The target was an RNase III domain-containing protein from Candidatus Marsarchaeota group 2. Its site brought together the N-terminal stretch, several largely hydrophobic helical patches and the C-terminal tip.

The target's sequence was: MSAKPIFLDKKYTVVGDAVLNAAATLSTVAVGHPKSIRVKNRVLSQAFKRLDIAKPPHHDSHVLAEMYEGLVGFAYLDLGISFESLTSNLLEQIKNGHKEEEVYTEFLKTLFEEVKRKV

The binder began as this nanobody: EVQLVESGGGVVQPGGSLRLSCAASGFTLSNYLAYWYRQAAGIERELIASIISDRRIKYVDSVKGRFTISRDNSENTMYLQMNSLRAEDTGLYYCAAHNLEKLFEKGYWGQGTLVTVSS

Predicted starting complex, target first:
Amino acid sequence: MSAKPIFLDKKYTVVGDAVLNAAATLSTVAVGHPKSIRVKNRVLSQAFKRLDIAKPPHHDSHVLAEMYEGLVGFAYLDLGISFESLTSNLLEQIKNGHKEEEVYTEFLKTLFEEVKRKV
Amino acid sequence: EVQLVESGGGVVQPGGSLRLSCAASGFTLSNYLAYWYRQAAGIERELIASIISDRRIKYVDSVKGRFTISRDNSENTMYLQMNSLRAEDTGLYYCAAHNLEKLFEKGYWGQGTLVTVSS
Repeated sequence: MSAKPIFLDKKYTVVGDAVLNAAATLSTVAVGHPKSIRVKNRVLSQAFKRLDIAKPPHHDSHVLAEMYEGLVGFAYLDLGISFESLTSNLLEQIKNGHKEEEVYTEFLKTLFEEVKRKV
Repeated sequence: EVQLVESGGGVVQPGGSLRLSCAASGFTLSNYLAYWYRQAAGIERELIASIISDRRIKYVDSVKGRFTISRDNSENTMYLQMNSLRAEDTGLYYCAAHNLEKLFEKGYWGQGTLVTVSS
């Protein structure tokens, strides 16, 4: 019976997709350039790869992007990491002057450290 | 050899109770995220209860107040106490364990124990 990582559970990936895009959009309002954001899977998958926080063999970029979203969903739903906290993390990475891919890399890094601390 | 073995399933009448056990061998269960899933015929497996940490236990709404997840570290065993059982609780119940620091690795799963709620 195939056992996939818990963070690929649809409960987490669906919520994480919604929460992440909402936080990204709100961050643009906070910096004075309001814009609807839908973070591309390529950006999420590259950010995930840069962090090297897990190395399963043969994951494609779609799976990596889902894992990213699943971590966000898990943090939000099960660890009580608030939407405000997620938005503040993301906004801090934007204000540090990072390029888009680096923003999501640093966001995930900070989030994953908080997840490890809360489990 | 790493193994999770469920037991305690059976046939009960509506309103009855069952206690499921999930015995782990080959690893220390308390160092892992631990979960119960259930699967009714023709439906995807549903996450119903989890021990994320000693202080973070989560349930889906359909089982809150009726099911209790617990863990006995000295026996390396997790339990699911199921009270006030209903026909819709019928299904195959699986335990699972996942190491958060190995996000993309497959988790450990049992083979399932069958719970049938019928009059």

Every structure and binding outcome here came from computation rather than measurement. Numbering ran sequentially along each chain, and residues not labelled as the target's belonged to the binder. Each variant was built from the best design so far, the incumbent, and compared with it.

The first variant paired p.Ile52His with p.Arg56Tyr in CDR2, and its predicted binding strength seemed about level with the incumbent's. His52 gave up isoleucine's packing on target Phe74 and Asp78 but hydrogen-bonded to the backbone of target Val119. Tyr56 took over that packing and traded arginine's hydrogen bond with target Leu79 for one with target Asp78. These exchanges may have cancelled out, and neither mutation was kept.

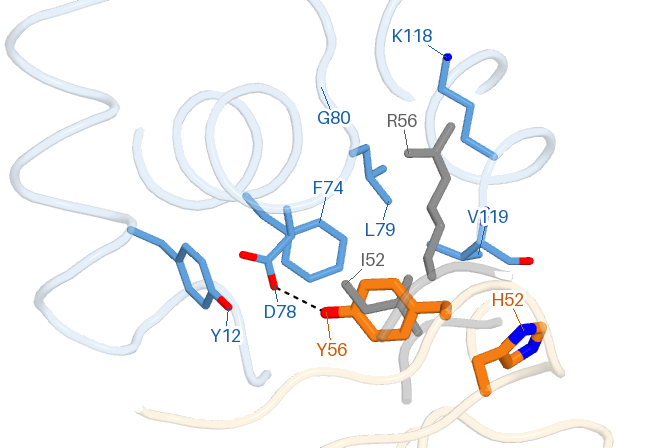
Here are p.Ile52His and p.Arg56Tyr, old side chains gray and new ones orange, with target Phe74, Asp78, Leu79 and Val119 in blue. Each close-up shows one of several predicted models, with close polar atoms joined by dashes; only those that persist from model to model count as bonds in the text.

When p.Arg56Tyr came with p.Leu100Tyr in CDR3, the modelled interaction was weakened. Arg56 had held target Leu79, and Leu100 had touched target Val119. The variant could not be placed reliably, so contacts offered no explanation.

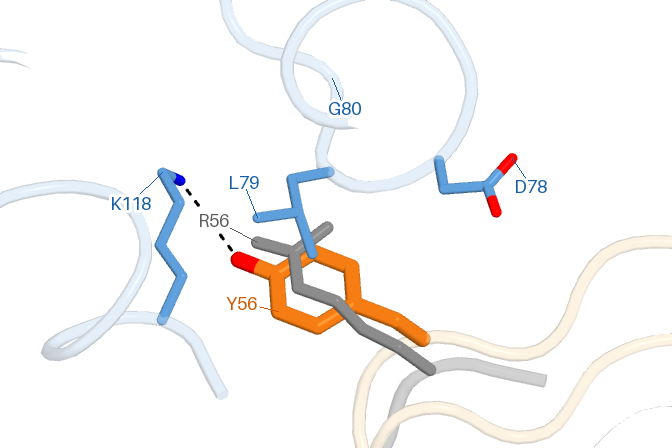
This view shows p.Arg56Tyr with target Asp78, Leu79 and Lys118.

Modelling suggested that, upon p.Arg56Gln alone, the binder lost affinity. Glutamine removed a positive charge near target Lys118, yet no dependable pose emerged. Perhaps arginine's reach to target Leu79 outweighed that repulsion.

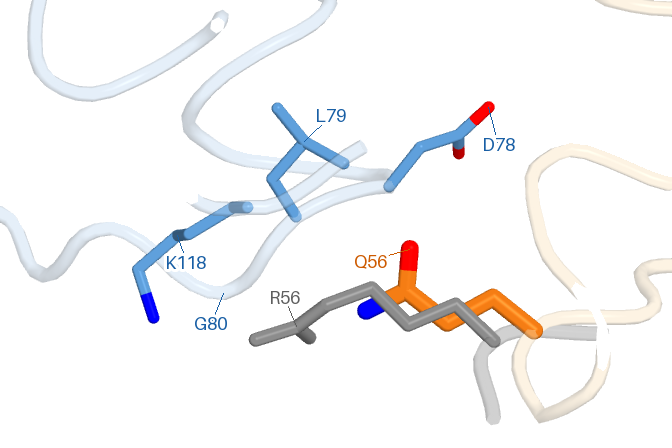
Target Asp78, Leu79 and Lys118 appear around p.Arg56Gln.

With p.Lys58Asn in CDR2, the binder was predicted to bind more tightly. Both side chains lay against target Asp78, while Leu33 shifted from target Val119 to target Phe74. A short amide may have fitted better beside the carboxylate, though the contacts did not settle why. This became the incumbent.

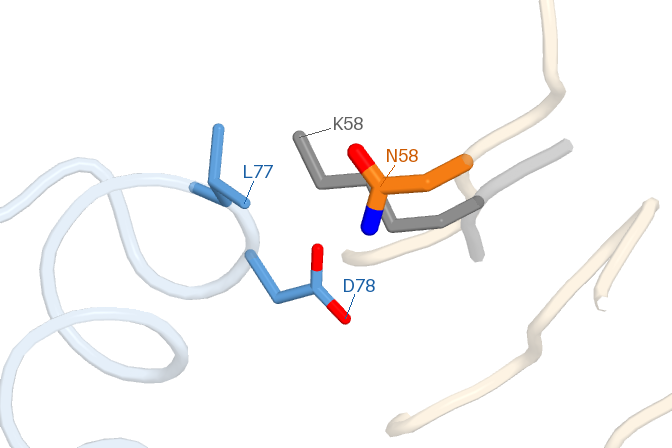
Here is p.Lys58Asn beside target Leu77 and Asp78.

Applying p.Gly107Pro in CDR3 yielded a looser predicted binder. Gly107 had shared a backbone-to-backbone hydrogen bond with target Ala3. Proline, which has no amide hydrogen, rested on target Ile6 instead, and His98 lost its hold on target Lys4 and Pro5. The pairing with the target's N-terminal stretch was probably disturbed.

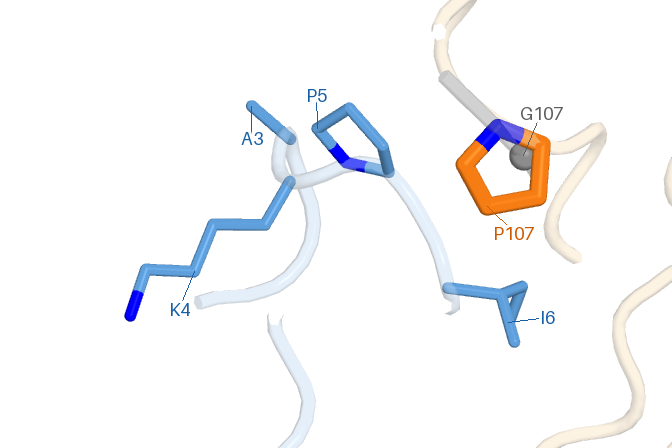
This view shows p.Gly107Pro along target Ala3 to Ile6.

Computed binding strength for p.Phe104Tyr with p.Gly107Val seemed far lower than the incumbent's. Phe104, in CDR3, had nestled among target Phe7, Phe48, Ile53, Met67 and Phe112. No convincing pose remained. A hydroxyl in that greasy pocket or a branched residue beside target Ala3 could each have been costly.

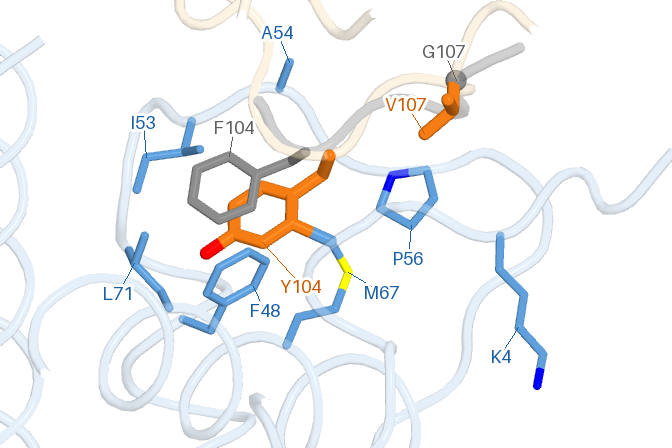
Here are p.Phe104Tyr and p.Gly107Val with target Lys4, Phe48, Ile53 and Met67.

In the variant combining p.Tyr35Leu in CDR1 with p.Gly107Trp, the predicted interaction was greatly weakened. The old residues had met target Ile6 and Ala3 respectively, so two holds on the N-terminal stretch changed at once. The new ones could not be located with confidence.

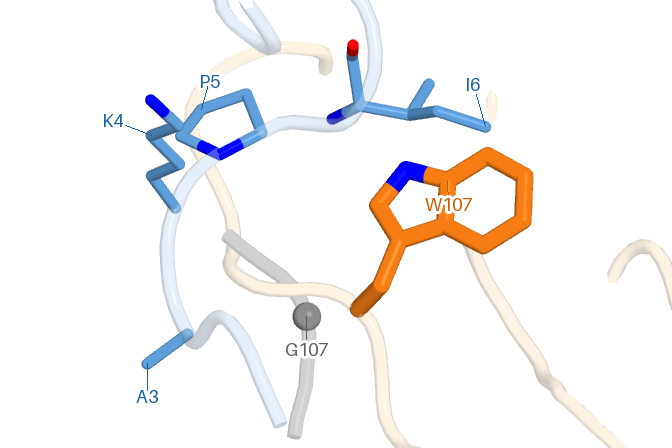
Target Ala3 to Ile6 are drawn beside p.Gly107Trp.

Modelling suggested that, upon p.His98Tyr and p.Glu105Asp in CDR3, the binder gained affinity. Tyr98 kept histidine's hydrogen bond to the backbone of target Lys4 and its packing on target Pro5 and Ile6. The shorter Asp105 left target Pro56 and only grazed the surface, while Tyr35 gained a hydrogen bond to target Tyr12. The larger ring may have seated better, but neither mutation was isolated. Both were carried forward.

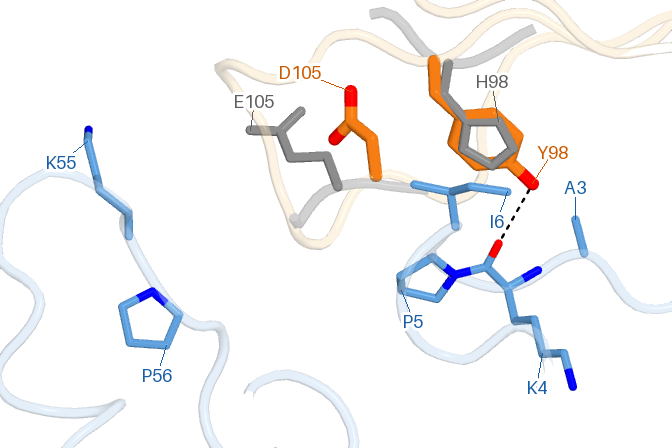
Here are p.His98Tyr and p.Glu105Asp with target Lys4, Pro5, Ile6 and Pro56.

With p.Leu100Ile and p.Phe104Gly, the modelled binder appeared to bind more tightly. Leu100 had by then reached target Phe7, Phe112, Val115, Lys116 and Val119, of which isoleucine kept only the last. Gly104 merely brushed the pocket that phenylalanine had occupied. Lost packing could not explain a gain, although glycine might have relaxed the loop. The pair joined the incumbent.

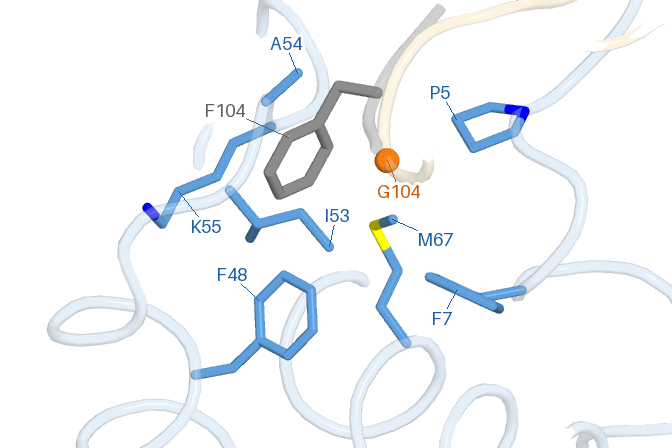
This view shows p.Phe104Gly among target Phe7, Phe48, Ile53 and Met67.

Introducing p.Tyr98Arg with p.Asp105Asn yielded a far looser predicted binder, without a trustworthy pose. Asp105 had scarcely met the target, so losing the ring against target Pro5 and Ile6 was the likelier, though unproven, cause.

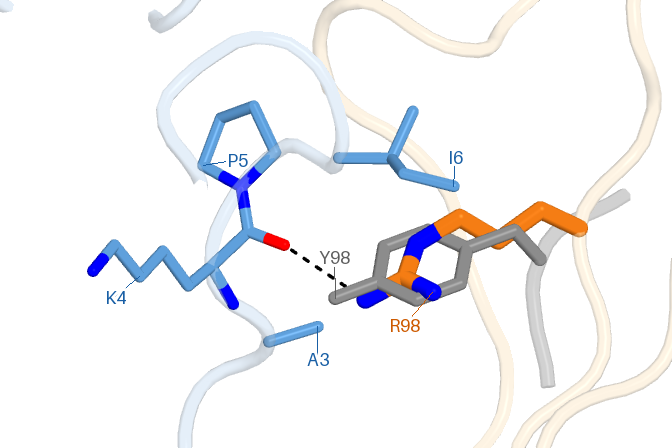
Target Lys4, Pro5 and Ile6 appear beside p.Tyr98Arg.

Predicted binding strength for p.Arg55Gly in CDR2 with p.Gly107Pro seemed far lower than the incumbent's. Position 55 made no lasting contact either way. Proline touched target Ala3 without glycine's backbone bond, and Tyr98 lost its bond to target Lys4, echoing the effect of proline alone.

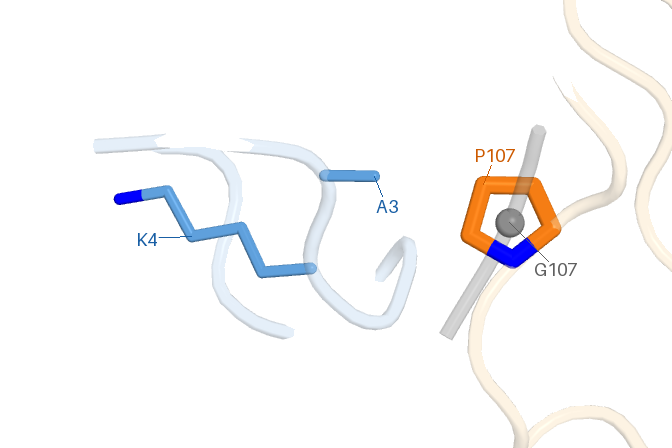
Here is p.Gly107Pro with target Ala3 and Lys4.

In the p.Tyr98Phe and p.Gly107Arg variant, the computed interaction was greatly weakened. Both old residues had bonded to the target's N-terminal backbone, and their replacements found no reliable pose. Arginine's bulk or the missing hydroxyl might have been responsible.

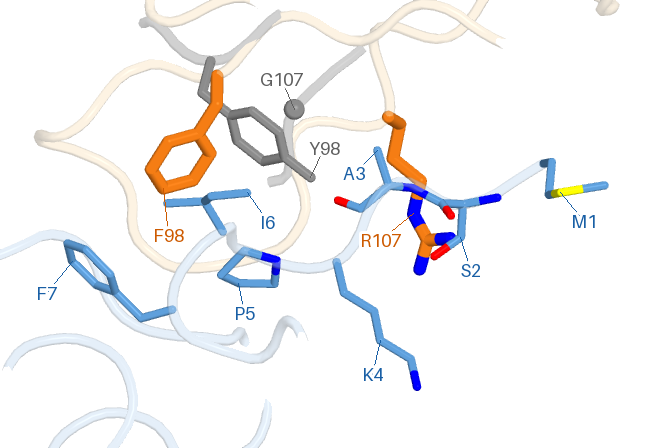
Laid onto the earlier design's pose, p.Tyr98Phe and p.Gly107Arg appear along target Met1 to Phe7.

Modelling suggested that, upon p.Ser53Arg in CDR2, the binder roughly retained its affinity. Serine had lacked a steady partner, whereas the longer arginine reached target Val119 and bonded to its backbone. Tyr35 lost its bond to target Tyr12, possibly offsetting this, and the incumbent stayed.

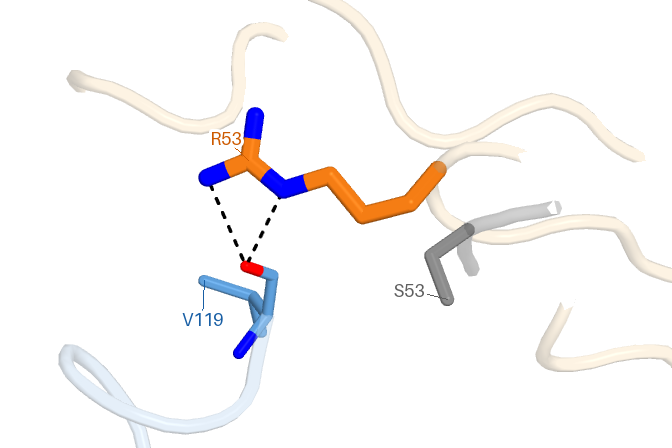
This view shows p.Ser53Arg beside target Val119.

With p.Tyr98Gln and p.Leu103Pro in CDR3, the binder was predicted to bind less tightly. Gln98 bonded to the target backbone at Ile6 rather than Lys4. Pro103 kept leucine's contact with target Phe7 and added target Ile53, Leu71 and Phe112. However, framework Leu47 and Trp109 lost target Lys11 and Ala3 respectively, suggesting an unfavorable shift in seating.

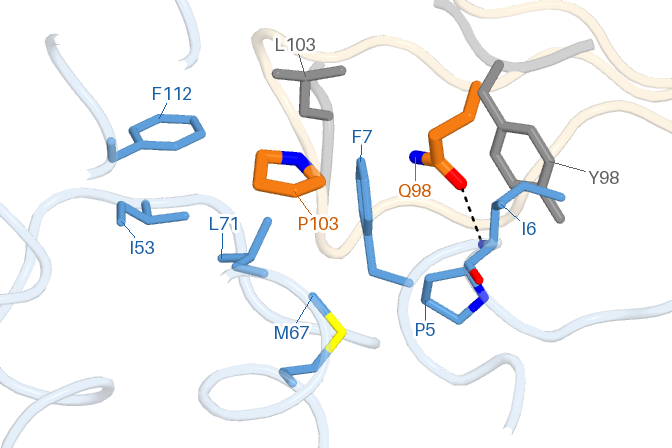
Here are p.Tyr98Gln and p.Leu103Pro with target Ile6, Phe7, Ile53 and Phe112.

Pairing p.Asp54Arg in CDR2 with p.Leu103Pro yielded a binder predicted to be about equivalent to the incumbent. Neither residue at 54 engaged the target steadily. Pro103 and Ile100 gained hydrophobic contacts, including target Phe112, perhaps compensating for lost hydrogen bonds to target Ala3 and Lys4. The pair was not kept.

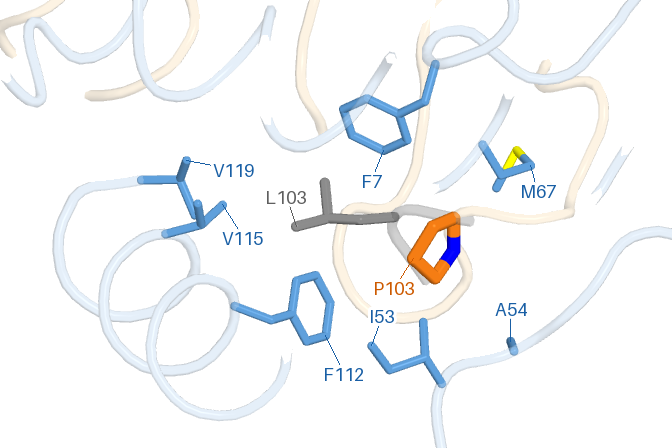
Target Phe7, Ile53 and Phe112 are drawn around p.Leu103Pro.

Computed binding strength for p.Leu33Ile in CDR1 seemed far lower than the incumbent's. Leucine had bridged target Phe74 and Val119, but isoleucine reached only the former, and hydrogen bonds to target Tyr12 and Lys4 disappeared elsewhere. Branching closer to the backbone may have nudged the whole interface.

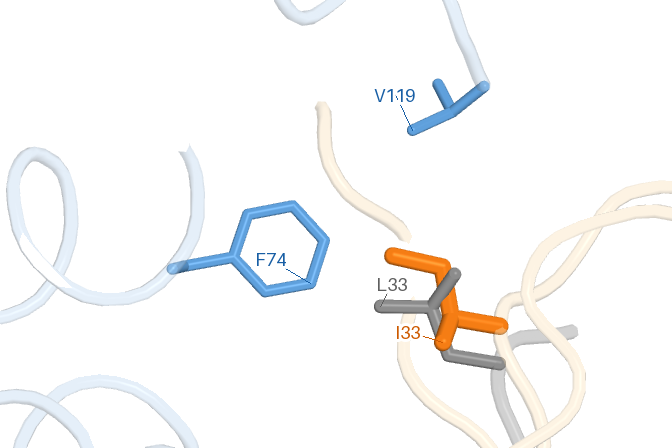
Here is p.Leu33Ile with target Phe74 and Val119.

When p.Leu33Ile came with p.Ile52Thr, the modelled interaction was greatly weakened. Ile33 only skimmed its partners, and the smaller, polar Thr52 left target Phe74 for target Val119. Bonds to target Tyr12 and Ala3 also went. Uncovering the target's aromatic ring may have contributed, though p.Leu33Ile alone had already been very costly.

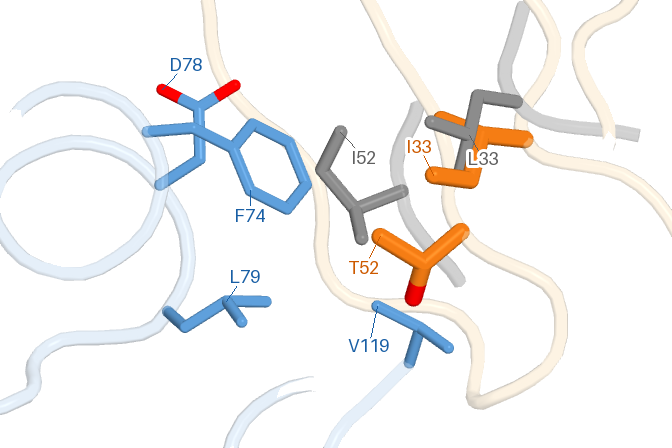
This view shows p.Leu33Ile and p.Ile52Thr with target Phe74 and Val119.

The best design overall therefore carried p.Lys58Asn, p.His98Tyr, p.Leu100Ile, p.Phe104Gly and p.Glu105Asp. It was predicted to bind far better than the starting nanobody, through a confidently modelled interface.

Its sequence was: EVQLVESGGGVVQPGGSLRLSCAASGFTLSNYLAYWYRQAAGIERELIASIISDRRINYVDSVKGRFTISRDNSENTMYLQMNSLRAEDTGLYYCAAYNIEKLGDKGYWGQGTLVTVSS

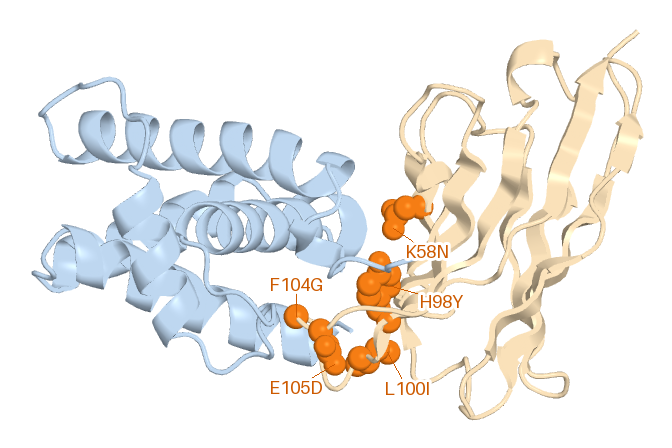
The whole final complex shows the target in pale blue, the binder in pale orange and the changed side chains as orange spheres.

So what did this target want? The predictions favored a grip along its N-terminal stretch: Gly107 pairing with the backbone of target Ala3, Tyr98 bonding to target Lys4 while covering target Pro5 and Ile6, and Trp109 against the tip. Beside these, Tyr35 and Tyr37 supplied hydrogen bonds to target Tyr12 and Asp9. Aliphatic side chains suited the hydrophobic patches, with Leu33 and Ile52 on target Phe74, Ile100 on target Val119 and Leu103 on target Phe7. A small amide at 58 suited target Asp78, and a long arginine at 56 suited target Leu79. Position 104 needed no ring, at least alongside Ile100.

The predictions argued against isoleucine at 33 and glutamine at 56. Every variant replacing Gly107 or Tyr98 also fell behind, although only proline at 107 was tested alone. Extra contacts were no guarantee of tighter predicted binding when they came at the expense of existing ones.